The binder covers a patch of helix and neighbouring strand on an AsnC family transcriptional regulator from Alphaproteobacteria, a surface that mixes hydrophobic and charged side chains.

Target sequence: MDSTALDKNDRAILRALQQDGRATITALALELNMSESACRRRIEKLERDKVITAYSCEIDPQKLGLTINVFVSISLNAQTDKDLTSFERTIKSQPEILECWLMTGQDDYLLRVVARDIEDLERIHREVLTKLPNVSRINTAIAMRAVSRGKSVHI

Starting binder, 64 residues: MKVKVKVINGSVSEEFLEYAQSFTQSFFNLNGKYLTEKDKESLSALFREQLGHDSDAEFEFEYQ

Here is the predicted structure of the unmutated complex.
Amino acid sequence: MDSTALDKNDRAILRALQQDGRATITALALELNMSESACRRRIEKLERDKVITAYSCEIDPQKLGLTINVFVSISLNAQTDKDLTSFERTIKSQPEILECWLMTGQDDYLLRVVARDIEDLERIHREVLTKLPNVSRINTAIAMRAVSRGKSVHI
Amino acid sequence: MKVKVKVINGSVSEEFLEYAQSFTQSFFNLNGKYLTEKDKESLSALFREQLGHDSDAEFEFEYQ
């Protein structure tokens, strides 16, 4: 972003928000030793320029009863632009599919899926499979435990 | 403890059976409990779905 070079104050704001996404303008300005108006202006620019893309919280799926975490690799027999668009639209509408990546290599898509139990996972496979044209291969692997998750980019 | 997966109807490749074996063992270890009959039915359905909608494979689960 050639018109949006980040200075050290911008980076300090980003680091502080990574540590506490609930921080108020008042708290950030105090912590970073700048006026509230300066802090607000910088944050608004970071949001406008999509350096800050969203605010959200991290939730432990197990606390919601979603105890099965899997990665699903999918390959398609044939890929027209329409096939890919239809598949991707279907995937986006499924709340249990937390991530979907178009991949290079042998498989076309990598999905991260959460489910309540093995019965729920089977239902998700059935509902996703019935909506996917041209699937040639599906491999599903259980994520046994999270070794690390929720890390933010280094600033 | 190990959970052995056996094919009791239909036919699957050795490669798929190894996958099914690994998946079932991982689920058992994660779950920390003996597989219920519903768990076994769900695992079997999942494997059949991965083999193809019209697969007639049936699976049995045995503890060792």

The binder's first helix lies along target Ile68, Ile118, Thr140, Ile142 and Met144, while its second follows the target helix from Ile118 to Arg126. Every structure and outcome here is a computed prediction, untested by experiment. Each candidate is made from, and compared with, the best design so far, called the parent sequence. Substitutions always refer to the binder.

The first candidate combines Tyr19Asn and Phe23Gln, and its predicted binding falls far behind the parent's. In the first helix, Tyr19 hydrogen-bonds to the backbone of target Thr140, and Phe23 rests on target Ile118, Thr140 and Ile142. The variant has no reliable pose, so its contacts are unknown, but small amides are plausibly poor stand-ins for these rings.

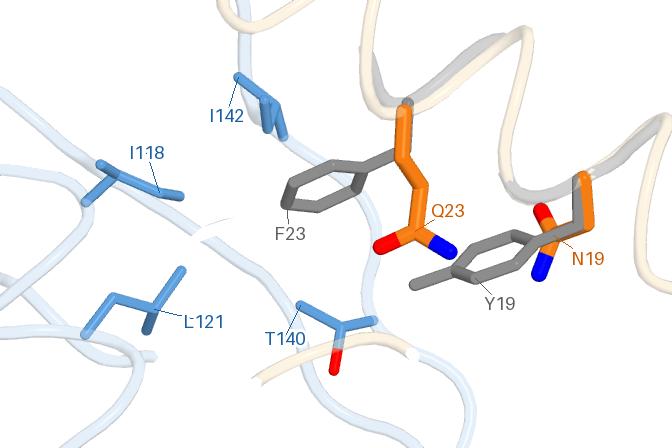
Phe23Gln and Tyr19Asn near target Ile118, Thr140 and Ile142, with old side chains gray, new ones orange and target residues blue. In every panel, a dashed line is a polar contact in that particular model; the text counts only contacts that most of the models share.

For Asp39Asn with Leu46Ala, the prediction is much poorer binding. In the second helix, Asp39 touches target Ile118 and Leu46 lies against target Glu122 and His125. No dependable pose emerges. Alanine would remove much of that packing, though the two changes cannot be separated.

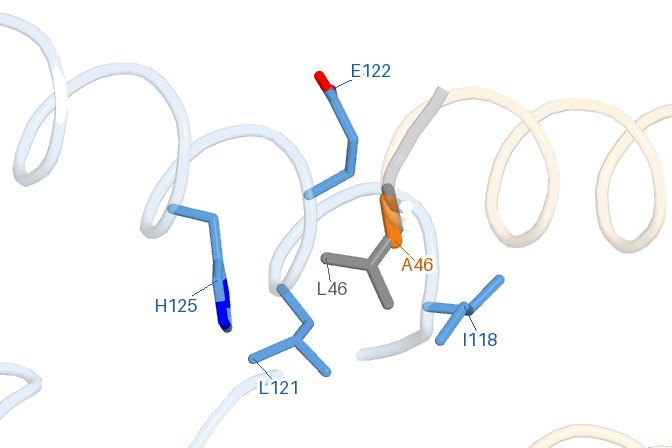
Leu46Ala beside target Ile118, Leu121, Glu122 and His125.

According to the model, Leu46Arg makes the binder far worse at holding the target. Arginine might seem a natural partner for target Glu122, yet the complex becomes uncertain. The site probably needs a compact hydrophobic group against target His125.

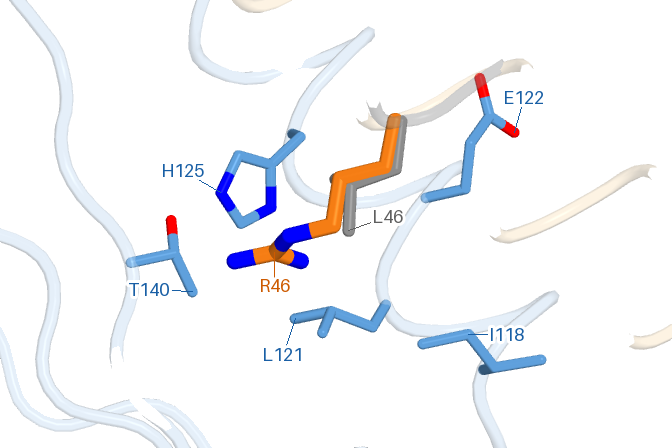
Leu46Arg among target Leu121, Glu122 and His125.

After Ser42Gln, the binder is expected to lose a great deal of affinity. Ser42, on the second helix, sits against target Ile118 and Glu119. Glutamine yields no trustworthy pose, perhaps because it overfills the gap between the helices.

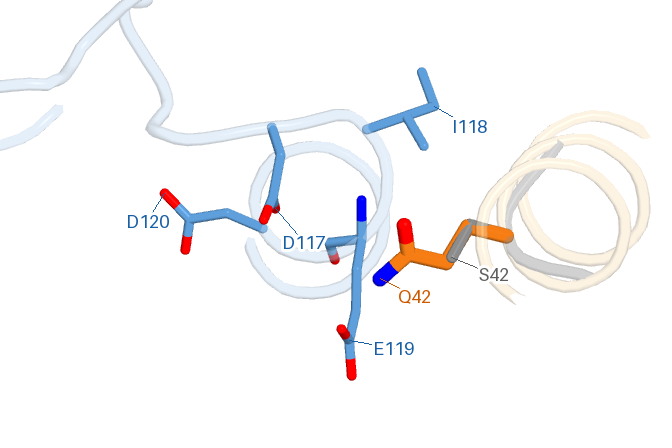
Ser42Gln next to target Ile118 and Glu119.

Predicted binding by the Leu30Trp variant trails the parent's by a wide margin. Leu30, on the first helix, meets target Met144. The variant cannot be placed with confidence, and the rigid indole may be too bulky here.

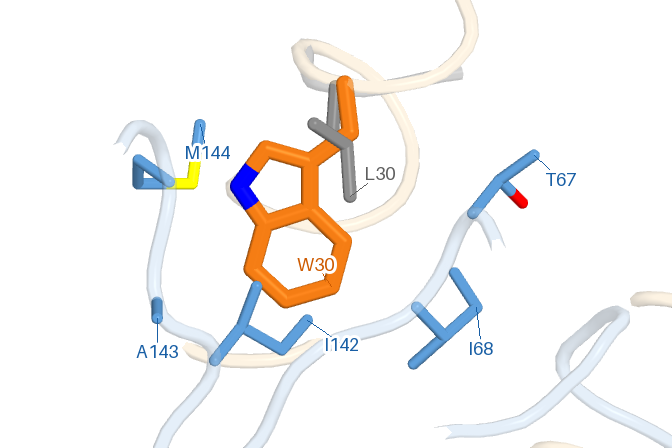
Leu30Trp near target Ile68, Ile142 and Met144.

The computed verdict on Tyr19Leu with Lys38Ile is much weaker binding, with no settled pose. Leucine cannot make tyrosine's hydrogen bond to target Thr140, and isoleucine cannot keep the salt bridge from second-helix Lys38 to target Glu119. Either loss could contribute.

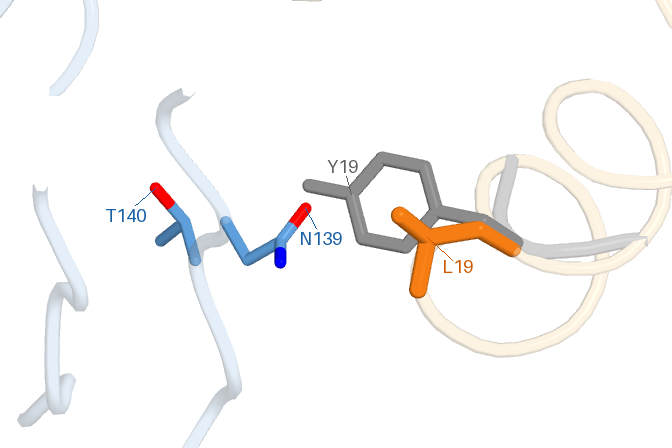
Tyr19Leu beside target Asn139 and Thr140.

Asp39Met, by prediction, leaves the binder about as good at holding the target. Methionine touches target Ile118 just as aspartate does, which suggests that this contact does not depend on charge. The parent sequence stays unchanged.

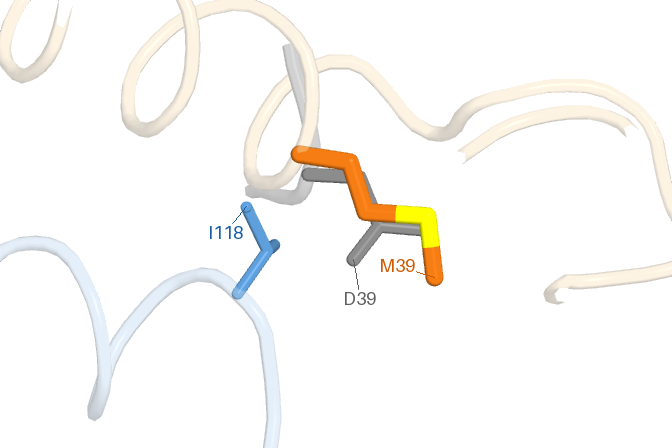
Asp39Met against target Ile118.

With Tyr19Glu and Phe23Trp, modelled affinity drops steeply. Neither the bond to target Thr140 nor the packing on target Ile118 and Ile142 can be confirmed, since the pose is unreliable. Glutamate has less reach than tyrosine, and tryptophan may crowd the space phenylalanine fills.

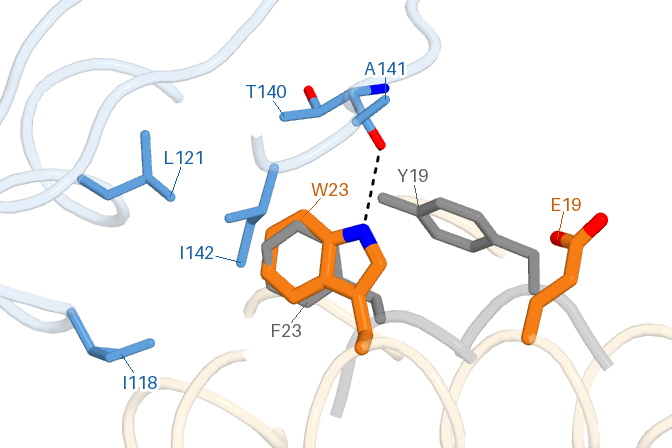
Phe23Trp and Tyr19Glu near target Ile118, Thr140 and Ile142.

Predicted binding by the Lys38Glu and Glu49Asp variant resembles the parent's. Glu38 makes no steady contact, giving up the salt bridge to target Glu119. Asp49, on the second helix, still touches target Arg126 but loses its salt bridge there and remains near the like-charged target Glu122. Binder Asp39 leaves target Ile118, while binder Gln50 gains hydrogen bonds to target His125 and Thr140. Either the salt bridges are worth little or the new bonds compensate. Neither substitution is kept.

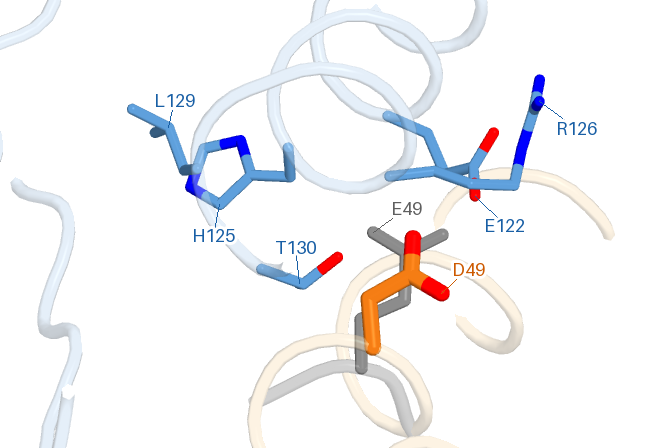
Glu49Asp near target Glu122, His125 and Arg126.

For Phe23Tyr, the model returns far poorer binding and no credible pose. The only addition is a hydroxyl, on a ring that lies against target Ile118, Thr140 and Ile142. Burying a polar group without a partner is costly, and this site probably offers it neither a partner nor room.

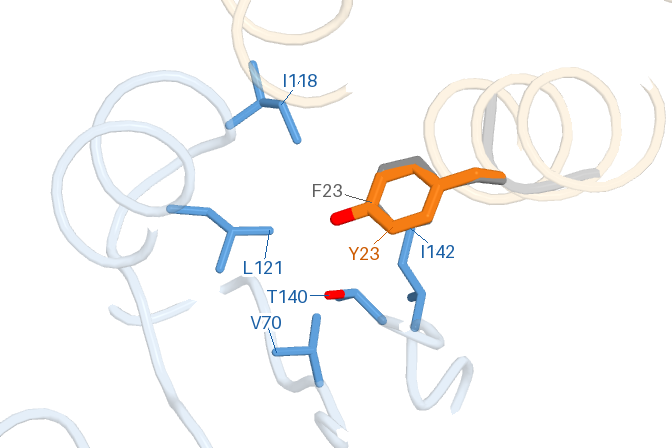
Phe23Tyr among target Val70, Ile118, Leu121, Thr140 and Ile142.

According to the prediction, Phe23Met with Ser26Ala makes the binder worse at holding the target. Ser26, a turn along from Phe23, contacts target Ile142 and Met144. The new contacts are uncertain. Methionine stays hydrophobic but lacks the flat ring, though losing the serine may also matter.

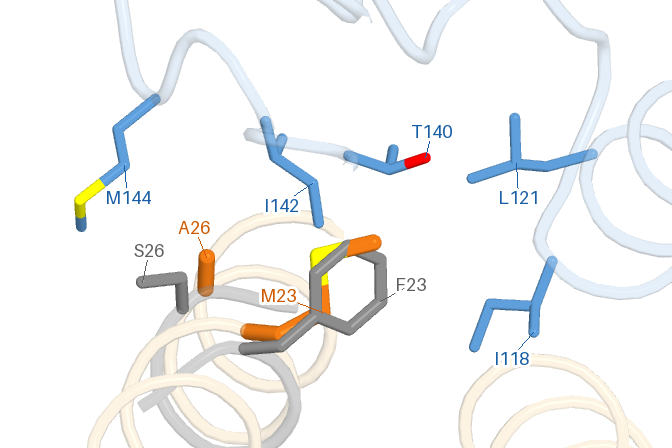
Phe23Met and Ser26Ala near target Ile118, Ile142 and Met144.

After Ser42Asn, expected affinity falls sharply and the pose is again unresolved. Even the shorter amide fails to replace serine against target Ile118 and Glu119, supporting the inference that space here is tight.

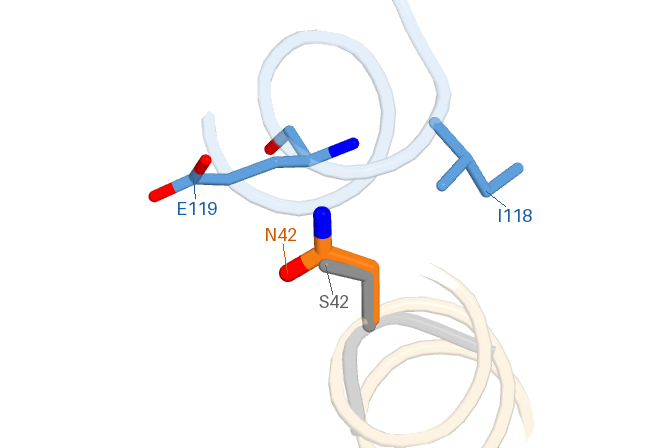
Ser42Asn beside target Ile118 and Glu119.

Predicted binding by the Tyr19Glu variant trails the parent's, without a dependable pose. A carboxylate apparently cannot reproduce tyrosine's bond to the backbone of target Thr140. The loss is milder than when Phe23Trp accompanies it, suggesting that tryptophan carries its own cost.

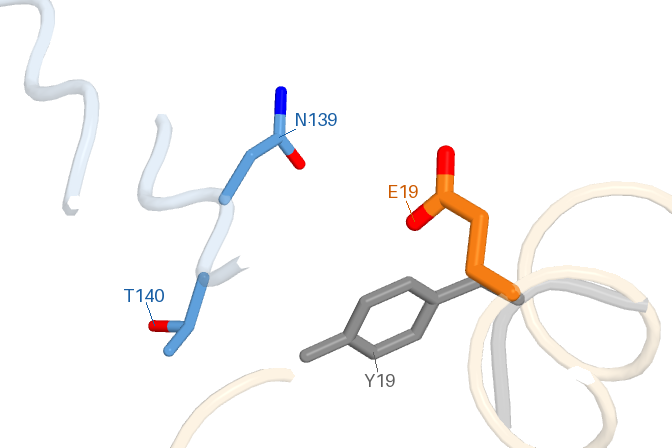
Tyr19Glu near target Asn139 and Thr140.

The computed result for Glu49Leu is improved binding. Glutamate forms a salt bridge with target Arg126 but also sits close to the negative target Glu122. Leucine instead lies against target His125, Arg126 and Thr130, while binder Leu46 loses contact with Glu122. Relieving repulsion and adding nonpolar packing probably outweigh the salt bridge; even charged target residues have carbon stems to pack against. This becomes the parent sequence.

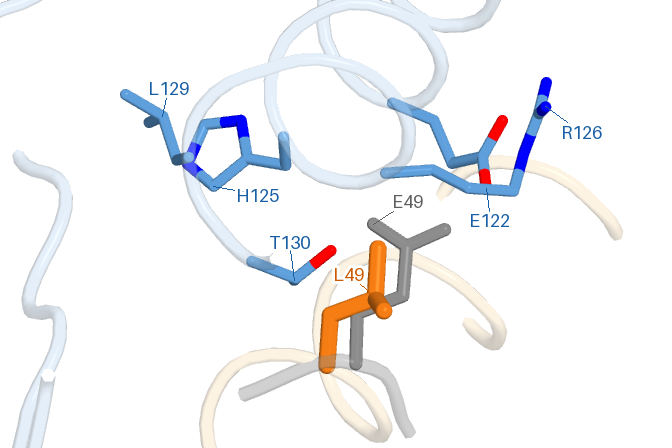
Glu49Leu among target Glu122, His125, Arg126 and Thr130.

In the model, Phe27Met with Leu46Asn makes the binder much worse at holding the target. Phe27, on the first helix, covers target Ile68 and Ile118, and Leu46 rests on target His125. No clear pose survives. Losing the ring and making position 46 polar are both plausible causes.

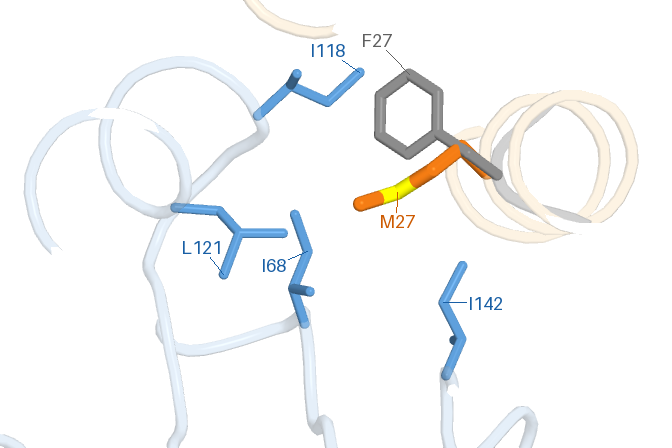
Phe27Met near target Ile68, Ile118 and Ile142.

After Leu30Tyr and Leu49Lys, the binder shows a large predicted loss in affinity and cannot be reliably placed. Tyrosine puts another bulky ring by target Met144, and lysine trades leucine's packing for a positive charge beside target Arg126. Their shares of the loss are unknown.

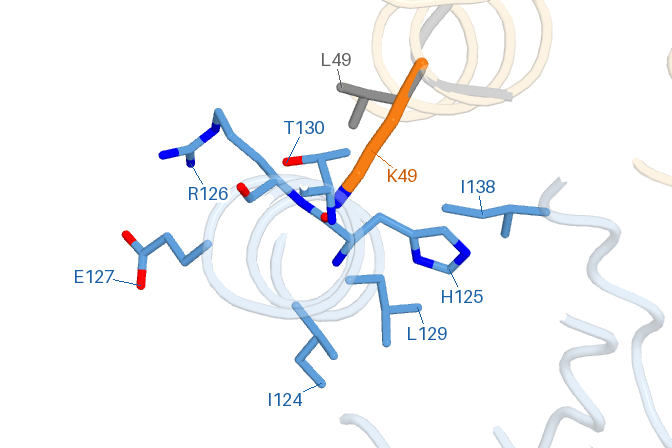
Leu49Lys near target His125, Arg126 and Thr130.

Predicted binding by the Asp39Glu and Leu46Ile variant surpasses the parent's. Glu39 keeps the contact with target Ile118. Where Leu46 touches only target His125, Ile46 also reaches Ile118, Leu121 and Glu122. Binder Ser42 now touches and hydrogen-bonds to target Glu122, and binder Ser26 shifts from target Met144 to Ile142. The Lys38 salt bridge and a bond from binder Gln50 to the backbone of target Thr140 disappear. Isoleucine's branching may fit the surface better, but neither change is tested alone. Both enter the parent sequence.

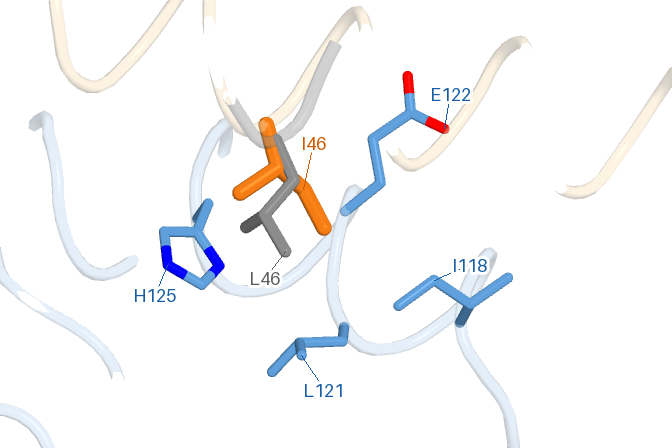
Leu46Ile against target Ile118, Leu121, Glu122 and His125.

For Tyr19Lys with Gln50Glu, predicted binding is essentially unaffected. Lys19 hydrogen-bonds to target Asn139 in place of tyrosine's bond to Thr140. On the second helix, Gln50 bonds only to target Thr140, whereas Glu50 bonds to its side chain and backbone and to His125, and touches His125, Ile138 and Asn139. A gain at one position may offset a loss at the other. The parent stands.

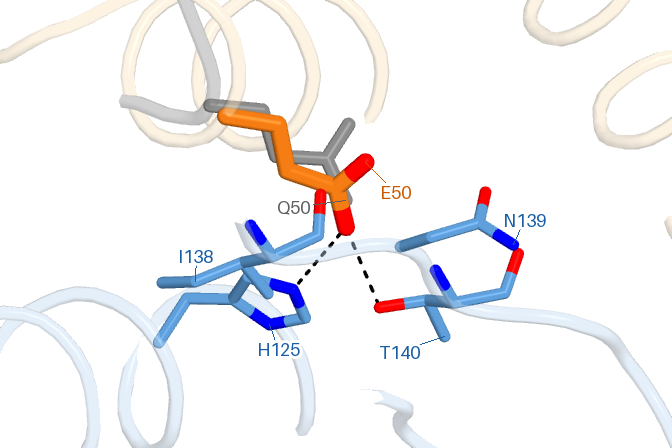
Gln50Glu beside target His125, Ile138, Asn139 and Thr140.

According to the prediction, Asn29Glu with Gln50Glu makes the binder better at holding the target. Position 29, on the first helix, only grazes target Met144 before and after. Glu50 keeps the hydrogen bond to target Thr140, adds one to His125 and lies against His125 and Ile138. The contacts point toward Glu50, whose carboxylate is a good hydrogen-bond acceptor, but an effect of Glu29 cannot be excluded. Both are kept.

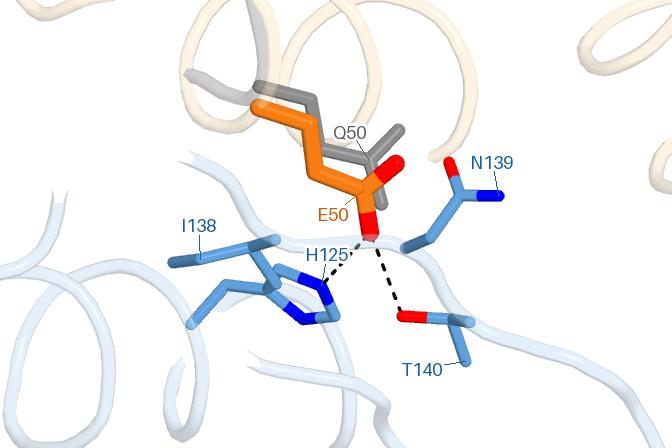
Gln50Glu with target His125, Ile138 and Thr140.

This candidate is the best overall, carrying Asn29Glu, Asp39Glu, Leu46Ile, Glu49Leu and Gln50Glu. It has a confidently modelled interface and is predicted to bind far better than the starting design.

Final binder: MKVKVKVINGSVSEEFLEYAQSFTQSFFELNGKYLTEKEKESLSAIFRLELGHDSDAEFEFEYQ

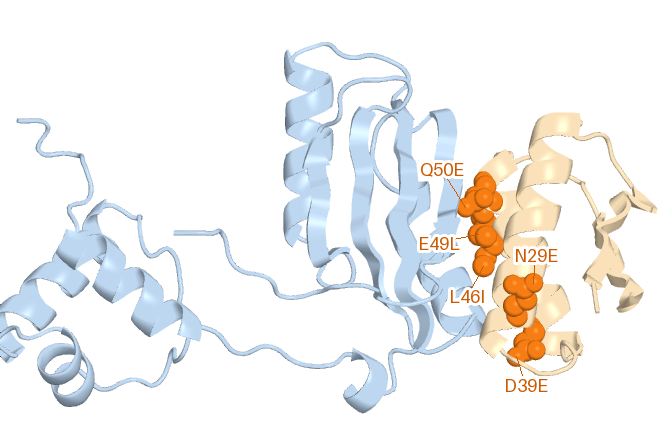
The final complex, with the target pale blue, the binder pale orange and side chains that differ from the start as orange spheres.

The predictions favor a binder that covers the hydrophobic patch around target Ile118 and Ile142 with Phe23, supported by Phe27 and Leu43. They favor small serine at 42, where it can bond to target Glu122, and branched hydrophobic side chains at 46 and 49, best seen as isoleucine and leucine along the target helix from Ile118 to Thr130. Toward the target strand they favor hydrogen bonding, with Tyr19 reaching the backbone of Thr140 and Glu50 bridging His125 and Thr140, although lysine at 19 is tolerated alongside Glu50. Position 39 is permissive, and the salt bridges from 38 and 49 appear dispensable. The modelled results argue against replacing Phe23, even with tyrosine, against enlarging Ser42, and against bulky rings at 30, glutamate at 19 or a charged or polar side chain at 46.